Mutating an antibody Fv against Cuticle Protein CPAP3

The target is Cuticle Protein CPAP3 from Pancrustacea: MLVLPNAEVVGFSCPDYVDPKSLSAKFLPFPRFPSGECGSYIICVDGHPRRIGCGDYQVFDDETLSCQDPEHVPSCRK

The starting Fv, numbered sequentially along each chain: VH: EVQLVESGGGLVKPGGSLKLSCAASGFTFSKYYMSWVRQTPEKRLEWVAMISHDGSLKYYPDSVKGRFTISRDNAKNTLYLQMSSLRSEDTAMYYCARAIDMGLPGYWGQGTLVTVSS VL: DIQMTQSPASQSASLGESVTITCLASQTIDLNLAWYQQKPGKSPQLLIYAAFLKVDGVPSRFSGSGSGTKFSFKISSLQAEDFVSYYCQQYKKRPLTFGGGTKLEIK

This is the structural model for those sequences.
């Protein structure tokens, strides 16, 4: 394959194995992970990480692995 | 196995009121944002309302703000849409939808028809 | 508000052909775009989200691409059951808005 992934996610490597009982496995085939930033999350597509932004005024919630209102994610209210 | 069943649609005159219900099953209702989306006779899809998982946050487009109220009863696994001051342009099939990522309606009910006509 | 301009409004095609449907957003929505299929008499069903991520169970002949303001949805090797309606939807910013729809008709 001559085309390389250009989307870089610094400091993240997709795991080789996703525990089928984990919350991230509910989003297969594209498991989700926190990005370290409130406004985005990481997905793994065929082992390659890709950053996906939440919508405007939304933050990623580690407990649901979904974008939520900041009111419901205390670590991201500011 | 996710099921959403809307009810309460019908024929109503302009200026009238109607309350729609959506019975949810097959998932933990209280963990999800929920929406109403309508489809007009011209087949145009319009988002109508959204409510947070605990009911504390509610969102509406300007076209229905002040006339429609979304609510939920998590003990009964039921979503509601109270409509008032109905207009002919509110005529549509009304769908209940389970949202992911605040606006991604991933699972839709089959709809309930609201007709606003003299 | 973000306007979604979907084209074409209708398209005729033959079995086994490919078609492409386009949605243009009036401002950037990054990757926050979904594609729905709607069969007659049924509710819409989500096929693709984040512009290119296929929902589990969606056939390989469906694909999505694009980012920012221009997005494409392609069906390759059209099957009889594909001749139905398709909608895009942005979920970047409230109010959430849909494209006007594309009805795909068999030639």
């Amino acid at each position: 394959m001559l085309v390389l992934p250009n989307a870089e996610v610094v400091g993240f490597s997709c795991p080789d194995y996703v525990d089928p009982k984990s919350l991230s496995a509910k989003f297969l085939p594209f498991p989700r992970f926190p990005s370290g930033e409130c406004g985005s999350y990481i997905i793994c597509v065929d082992g390659h990480p890709r950053r996906i932004g939440c919508g405007d005024y939304q933050v990623f919630d580690d407990e649901t692995l979904s974008c939520q209102d900041p009111e419901h994610v205390p670590s991201c209210r500011k | 196995e996710v099921q959403l069943v809307e009810s309460g649609g019908g024929l109503v005159k302009p200026g009238g009121s109607l309350k729609l219900s959506c019975a949810a099953s097959g998932f933990t209702f209280s963990k999800y944002y929920m929406s109403w989306v309508r489809q007009t006779p011209e087949k145009r899809l319009e988002w109508v309302a959204m409510i947070s998982h605990d009911g504390s946050l509610k969102y509406y487009p300007d076209s229905v703000k002040g006339r429609f109220t979304i609510s939920r009863d998590n003990a009964k696994n039921t979503l509601y849409l109270q409509m008032s001051s109905l207009r002919s342009e509110d005529t549509a099939m009304y769908y209940c939808a389970r949202a992911i990522d605040m606006g991604l309606p991933g699972y839709w009910g089959q709809g309930t028809l609201v007709t606003v006509s003299s | 508000d973000i306007q979604m301009t979907q084209s074409p409004a209708s398209q005729s095609a033959s079995l086994g052909e490919s078609v492409t449907i386009t949605c243009l957003a009036s401002q950037t929505i990054d990757l926050n775009l979904a594609w729905y299929q709607q069969k007659p008499g049924k509710s819409p069903q989500l096929l693709i989200y984040a512009a290119f991520l296929k929902v589990d169970g969606v056939p390989s002949r469906f694909s999505g691409s694009g980012s920012g303001t221009k997005f494409s949805f392609k069906i390759s090797s059209l099957q009889a059951e594909d001749f139905v309606s398709y909608y895009c939807q942005q979920y970047k910013k409230r109010p959430l808005t849909f494209g006007g729809g594309t009805k795909l008709e068999i030639k």

All structures and outcomes here are computed, and none has been confirmed by experiment.

1. Heavy Tyr33 (CDR-H1) hydrogen-bonds to target Asp69 and rests against His72, while heavy Met102 (CDR-H3) lies along target Gln58 and Cys67 to Asp69. How does heavy Tyr33→Ser + Met102→Asp change affinity? Prediction: it holds about steady, so the starting design stays. Ser33 loses touch, but Asp102 forms a salt bridge with target Arg32 and a hydrogen bond to Tyr41, which may compensate.

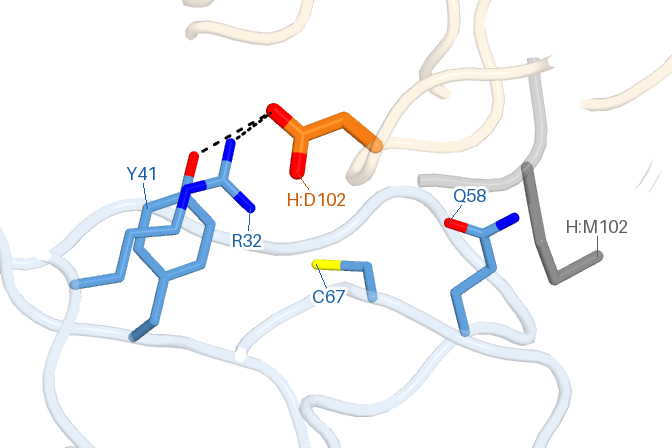
Heavy Met102→Asp near target Arg32, Tyr41 and Cys67, with the old side chain gray, the new one orange and target residues blue. These views use one predicted model apiece and draw its polar contacts as dashes; the discussion ignores those that don't recur across predictions.

2. Light Arg94 (CDR-L3) grazes target Asp69, the partner of heavy Tyr33. Is heavy Tyr33→Arg + light Arg94→Trp an improvement or a liability? Prediction: a severe liability. The complex cannot be modelled reliably, so no new contacts explain the loss.

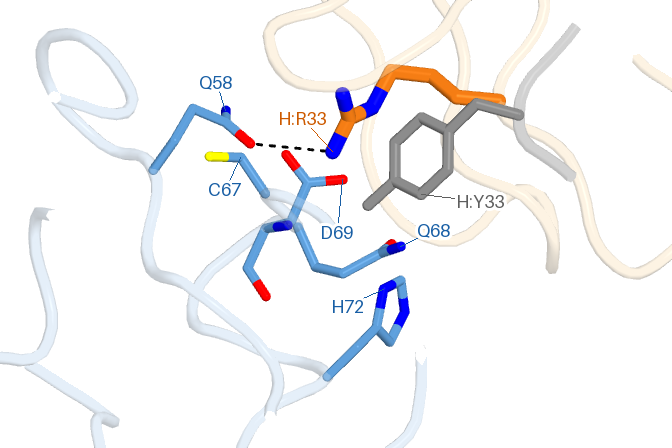
Heavy Tyr33→Arg near target Gln68, Asp69 and His72.

3. Heavy Asp101 (CDR-H3) forms a salt bridge with target Arg32, and light Lys92 (CDR-L3) forms one with target Asp56. Does heavy Asp101→Leu + light Lys92→His weaken or strengthen association? Prediction: it weakens it greatly, leaving the pose uncertain. Giving up both charge pairs is a plausible cause.

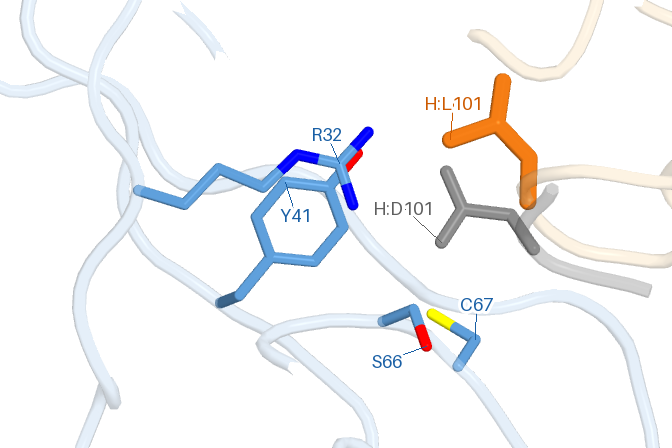
Heavy Asp101→Leu near target Arg32 and Cys67, overlaid on the earlier pose.

4. Heavy Tyr59 (CDR-H2) joins Tyr33 in hydrogen-bonding to target Asp69. Any binding penalty from heavy Tyr33→Glu + Tyr59→Trp? Prediction: yes, a large one, with no dependable pose. Both hydroxyls are gone, and glutamate may repel the target's aspartate.

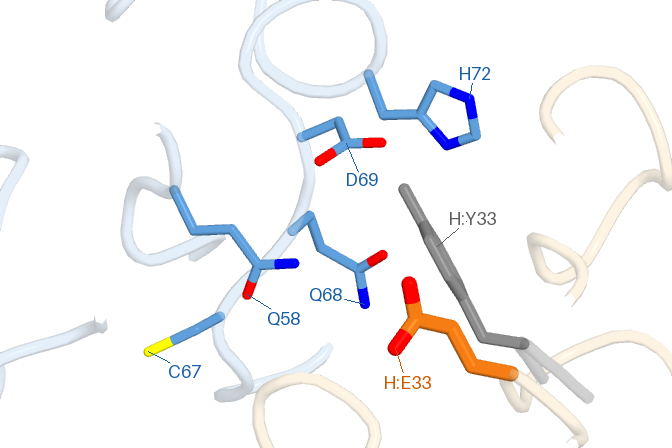
Heavy Tyr33→Glu near target Gln68, Asp69 and His72.

5. Light Asn32 (CDR-L1) skims the target's Gly53 to Gly55, while heavy Tyr33 holds target Asp69. Is heavy Tyr33→Met + light Asn32→Arg favourable or unfavourable? Prediction: highly unfavourable, and the binder's placement is unclear. Methionine cannot make tyrosine's hydrogen bonds, and arginine may fit poorly against the target backbone.

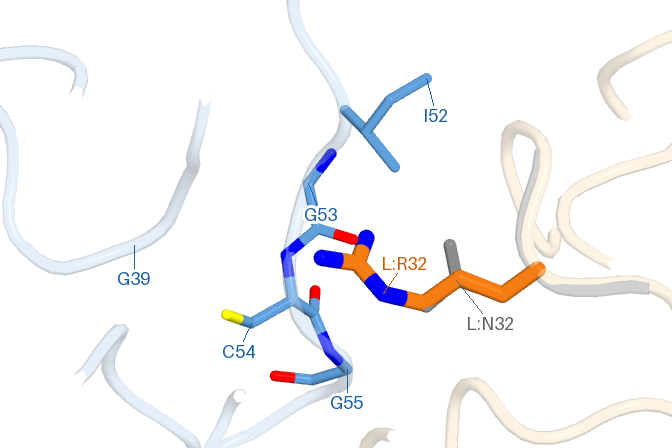
Light Asn32→Arg near target Gly53, Cys54 and Gly55, overlaid on the earlier pose.

6. Light Tyr49, in the framework, brushes target Phe30 and Arg32, as light Asn32 does target Gly53. What happens to affinity with light Asn32→Phe + Tyr49→Phe? Prediction: it falls sharply, and no trustworthy complex emerges. Such faint original contacts do not explain so large a drop.

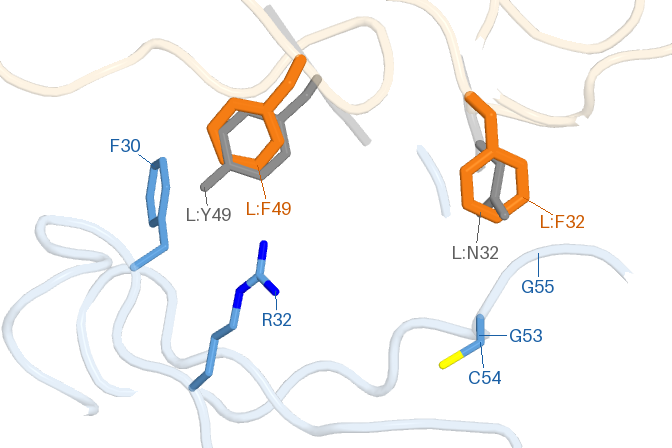
Light Asn32→Phe + Tyr49→Phe near target Phe30, Arg32 and Gly53.

7. With the same marginal contacts at stake, does light Asn32→Gln + Tyr49→Arg help or hurt binding? Prediction: it hurts badly, again without a reliable pose. Even the modest step to glutamine fails in this pairing, though either position could be responsible.

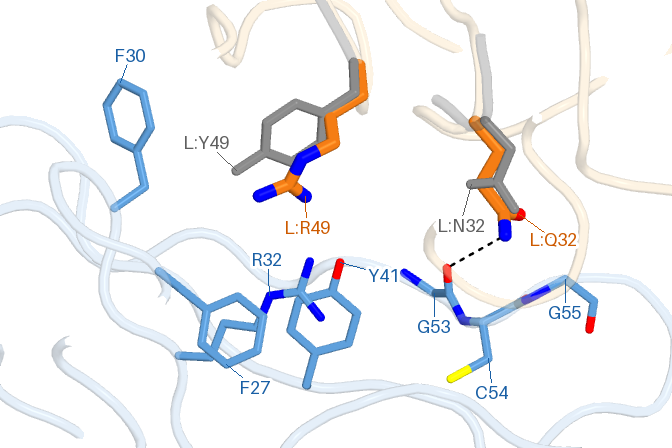
Light Asn32→Gln + Tyr49→Arg near target Phe30, Arg32 and Gly53.

8. Heavy His53 (CDR-H2) and Tyr33 both lean on target His72, in a helix. Does heavy Tyr33→Ile + His53→Tyr loosen or tighten the association? Prediction: it loosens it greatly, and the pose is unresolved. Isoleucine offers target Asp69 no hydrogen bond, and the larger ring at 53 may add crowding.

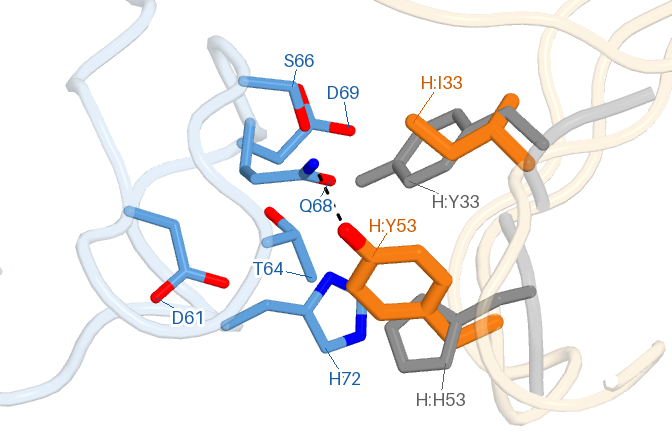
Heavy Tyr33→Ile + His53→Tyr near target Gln68, Asp69 and His72.

9. Heavy Ser52 (CDR-H2) just reaches target His72, and heavy Asp101 bonds to target Arg32 and the Cys67 backbone. Is there a penalty for heavy Ser52→Gly + Asp101→Glu? Prediction: none; it is a bonus, and this becomes the best design so far. Glu101 keeps the salt bridge, heavy Asp54 gains a hydrogen bond to target His72, and heavy Met102 pairs backbones with target Cys67. These gains may outweigh a looser hold on target Asp69.

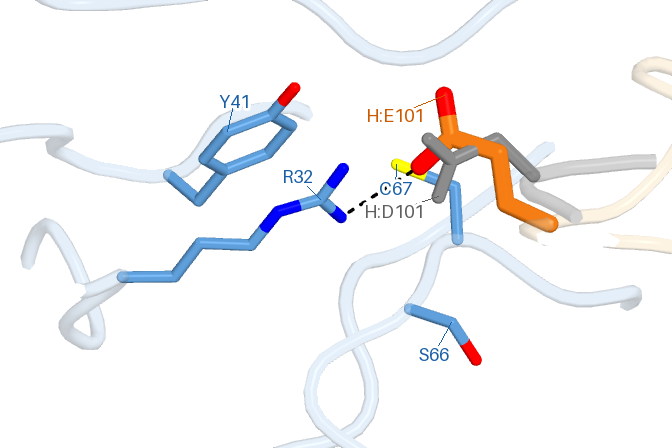
Heavy Asp101→Glu near target Arg32, Ser66 and Cys67.

10. Heavy Tyr33 now bonds to target His72 and the Asp69 backbone, and heavy Met102 to the target's Cys67 backbone. Is heavy Tyr33→Val + Met102→Lys good or bad for binding? Prediction: very bad, with no credible pose. Valine lacks the hydroxyl, and lysine may bring positive charge too close to target Arg32.

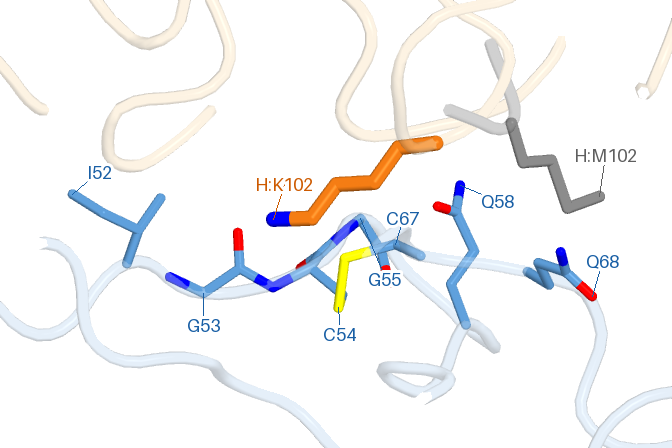
Heavy Met102→Lys near target Gln58, Cys67 and Gln68, overlaid on the earlier pose.

11. Heavy Glu101 pairs with target Arg32, and light Tyr91 (CDR-L3) grazes target Gly55 and Gln58. Which way does heavy Glu101→Asp + light Tyr91→Asn move affinity? Prediction: it falls. Yet Asp101 keeps the salt bridge and regains target Cys67's backbone, the hold on target Asp69 recovers, and Asn91 grazes the same residues. The contacts do not explain the loss.

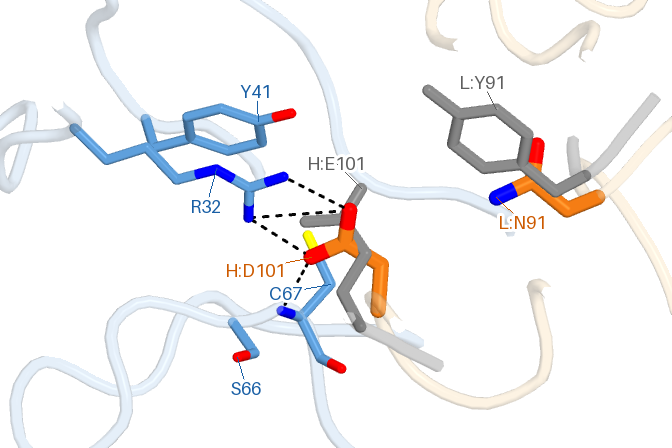
Heavy Glu101→Asp + light Tyr91→Asn, with target Arg32, Ser66 and Cys67.

12. Light Asn32 now hydrogen-bonds to the target's Gly53 backbone, while heavy Glu101 still holds target Arg32. Is heavy Glu101→Phe + light Asn32→Asp an asset or a liability? Prediction: a serious liability, leaving the binding mode undetermined. As with leucine earlier, a hydrophobic residue at 101 cannot form the salt bridge, which probably contributes.

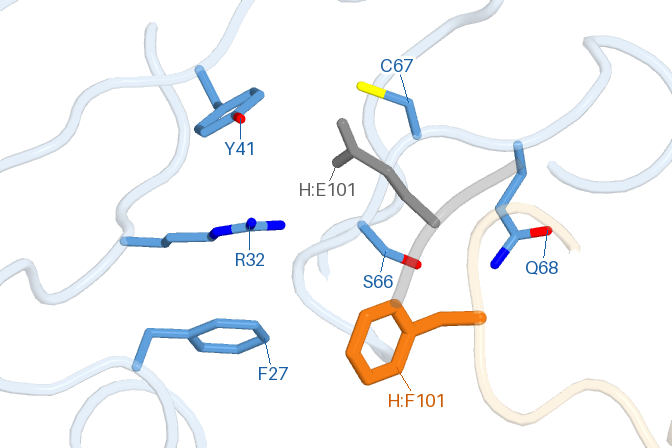
Heavy Glu101→Phe near target Arg32, Tyr41 and Cys67.

13. Heavy Asp54 (CDR-H2) hydrogen-bonds to target His72, and heavy Gly106 (CDR-H3) brushes target Phe27. Does heavy Asp54→Gly + Gly106→Ala strengthen or weaken association? Prediction: it weakens it. Neither new residue keeps a steady contact, and a new bond from heavy His53 to target Gln68 apparently cannot compensate.

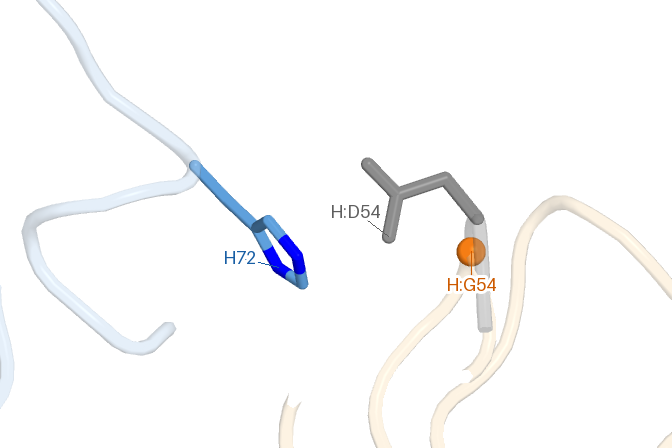
Heavy Asp54→Gly beside target His72.

14. Heavy Glu101 pairs with target Arg32, and heavy Met102 lies against target Gln58, Gln68 and Asp69. Any cost to heavy Glu101→Asp + Met102→Ala? Prediction: none; binding improves, and this becomes the best design so far. Ala102 hydrogen-bonds through its backbone to target Cys67 and Gln58, and Asp101 holds target Arg32 and Cys67. Both heavy tyrosines settle onto target Asp69, although hydrogen bonds to His72 are lost. Because Glu101→Asp also appeared in design 11, which fared worse, the accompanying mutation probably decides the outcome.

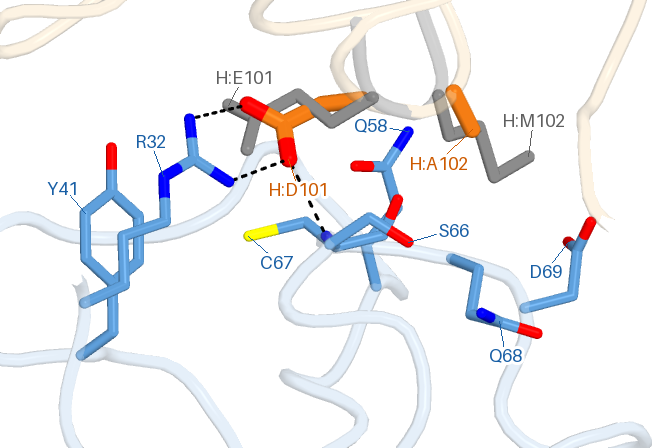
Heavy Glu101→Asp + Met102→Ala near target Arg32, Gln58 and Cys67.

15. Heavy Tyr59 bonds to target Asp69, and light Ala50 (CDR-L2) skims target Ile52. Is heavy Tyr59→Lys + light Ala50→Asp favourable or unfavourable? Prediction: unfavourable. Asp50 gains a hydrogen bond to target Tyr41, but Lys59 hardly reaches Asp69 despite its opposite charge. Heavy Tyr33 also loses a bond to Asp69, and light Phe52 leaves target Ile52, so the losses seem to dominate.

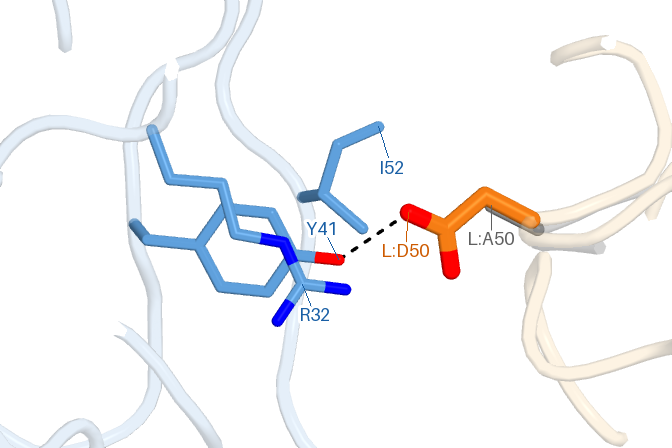
Light Ala50→Asp near target Arg32, Tyr41 and Ile52.

16. Neither heavy Gly103 (CDR-H3) nor light Val55 (CDR-L2) steadily touches the target. How does affinity respond to heavy Gly103→Asn + light Val55→Ile? Prediction: it rises, making this the best design so far. Asn103 only grazes target Gln58, and Ile55 target Pro29. The benefit may be indirect, since light Arg94 gains a salt bridge with target Asp69 and light Lys93 meets target Asp56.

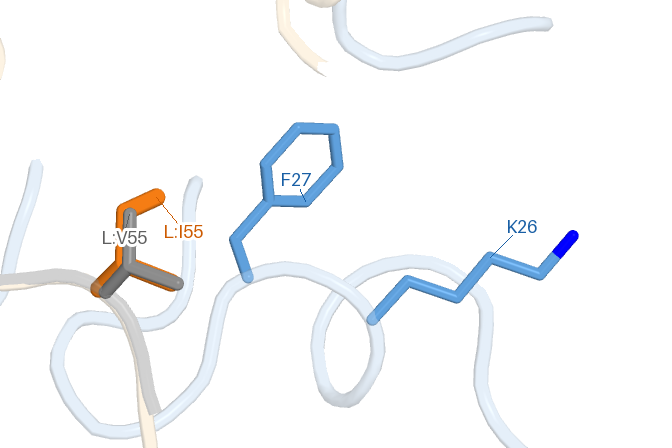
Light Val55→Ile near target Lys26 and Phe27.

17. Heavy Tyr33 and Tyr59 both hydrogen-bond to target Asp69. Does heavy Tyr33→His + Tyr59→His improve binding, or is it a liability? Prediction: a liability. His33 bonds to target Gln68 instead, and His59 loses contact. The shorter rings probably cannot reach Asp69, and new bonds from heavy Asp54 and Ser56 to target His72 appear insufficient.

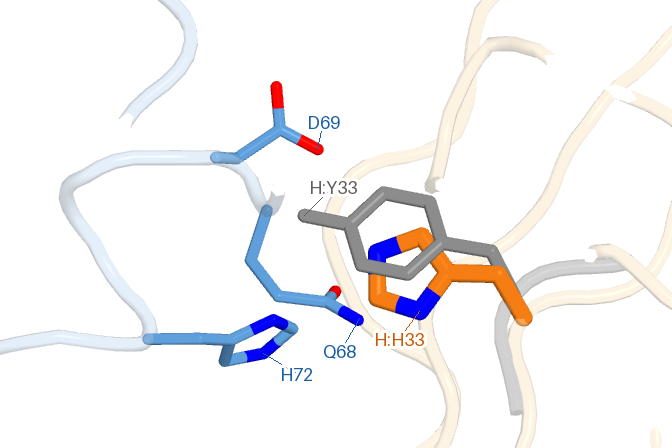
Heavy Tyr33→His near target Gln68, Asp69 and His72.

Design 16 is the best overall, with a confidently modelled interface and far better predicted binding than the start. It carries heavy Ser52→Gly + Met102→Ala + Gly103→Asn + light Val55→Ile, with heavy 101 back to aspartate.

Its sequence is: VH: EVQLVESGGGLVKPGGSLKLSCAASGFTFSKYYMSWVRQTPEKRLEWVAMIGHDGSLKYYPDSVKGRFTISRDNAKNTLYLQMSSLRSEDTAMYYCARAIDANLPGYWGQGTLVTVSS VL: DIQMTQSPASQSASLGESVTITCLASQTIDLNLAWYQQKPGKSPQLLIYAAFLKIDGVPSRFSGSGSGTKFSFKISSLQAEDFVSYYCQQYKKRPLTFGGGTKLEIK

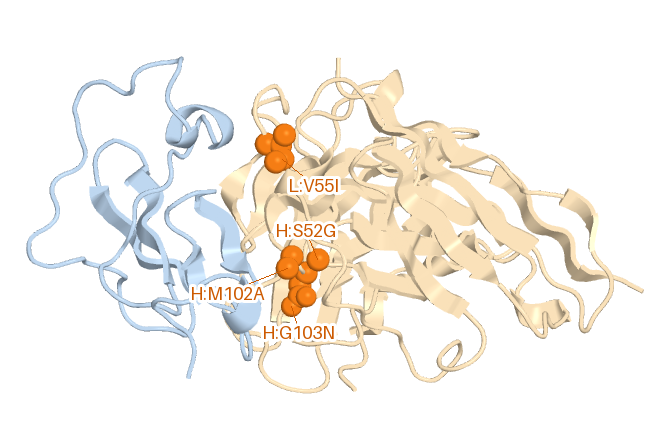
The final complex, with the target pale blue, the binder pale orange and side chains that differ from the start as orange spheres.

What does this target want? The predictions favour complementary charges: aspartate or glutamate at heavy 101 for target Arg32, light Lys92 for target Asp56, and light Arg94 for target Asp69. They favour tyrosines at heavy 33 and 59, whose hydroxyls also reach Asp69. At heavy 102, alanine suffices for a backbone bond to target Cys67, and light Asn32 bonds to the target's Gly53 backbone. Heavy His53 and Leu57 cover target His72, while light Phe52 and Leu53 supply hydrophobic side chains for target Ile52, Phe30 and Ile43.

The predictions argue against hydrophobic residues at heavy 101, lysine at heavy 102, and replacing light Asn32, light Tyr49 or either Asp69-binding tyrosine. Only serine at heavy 33, alongside Asp102, broke even. Every design changed two residues at once, so these lessons about single positions remain inferences.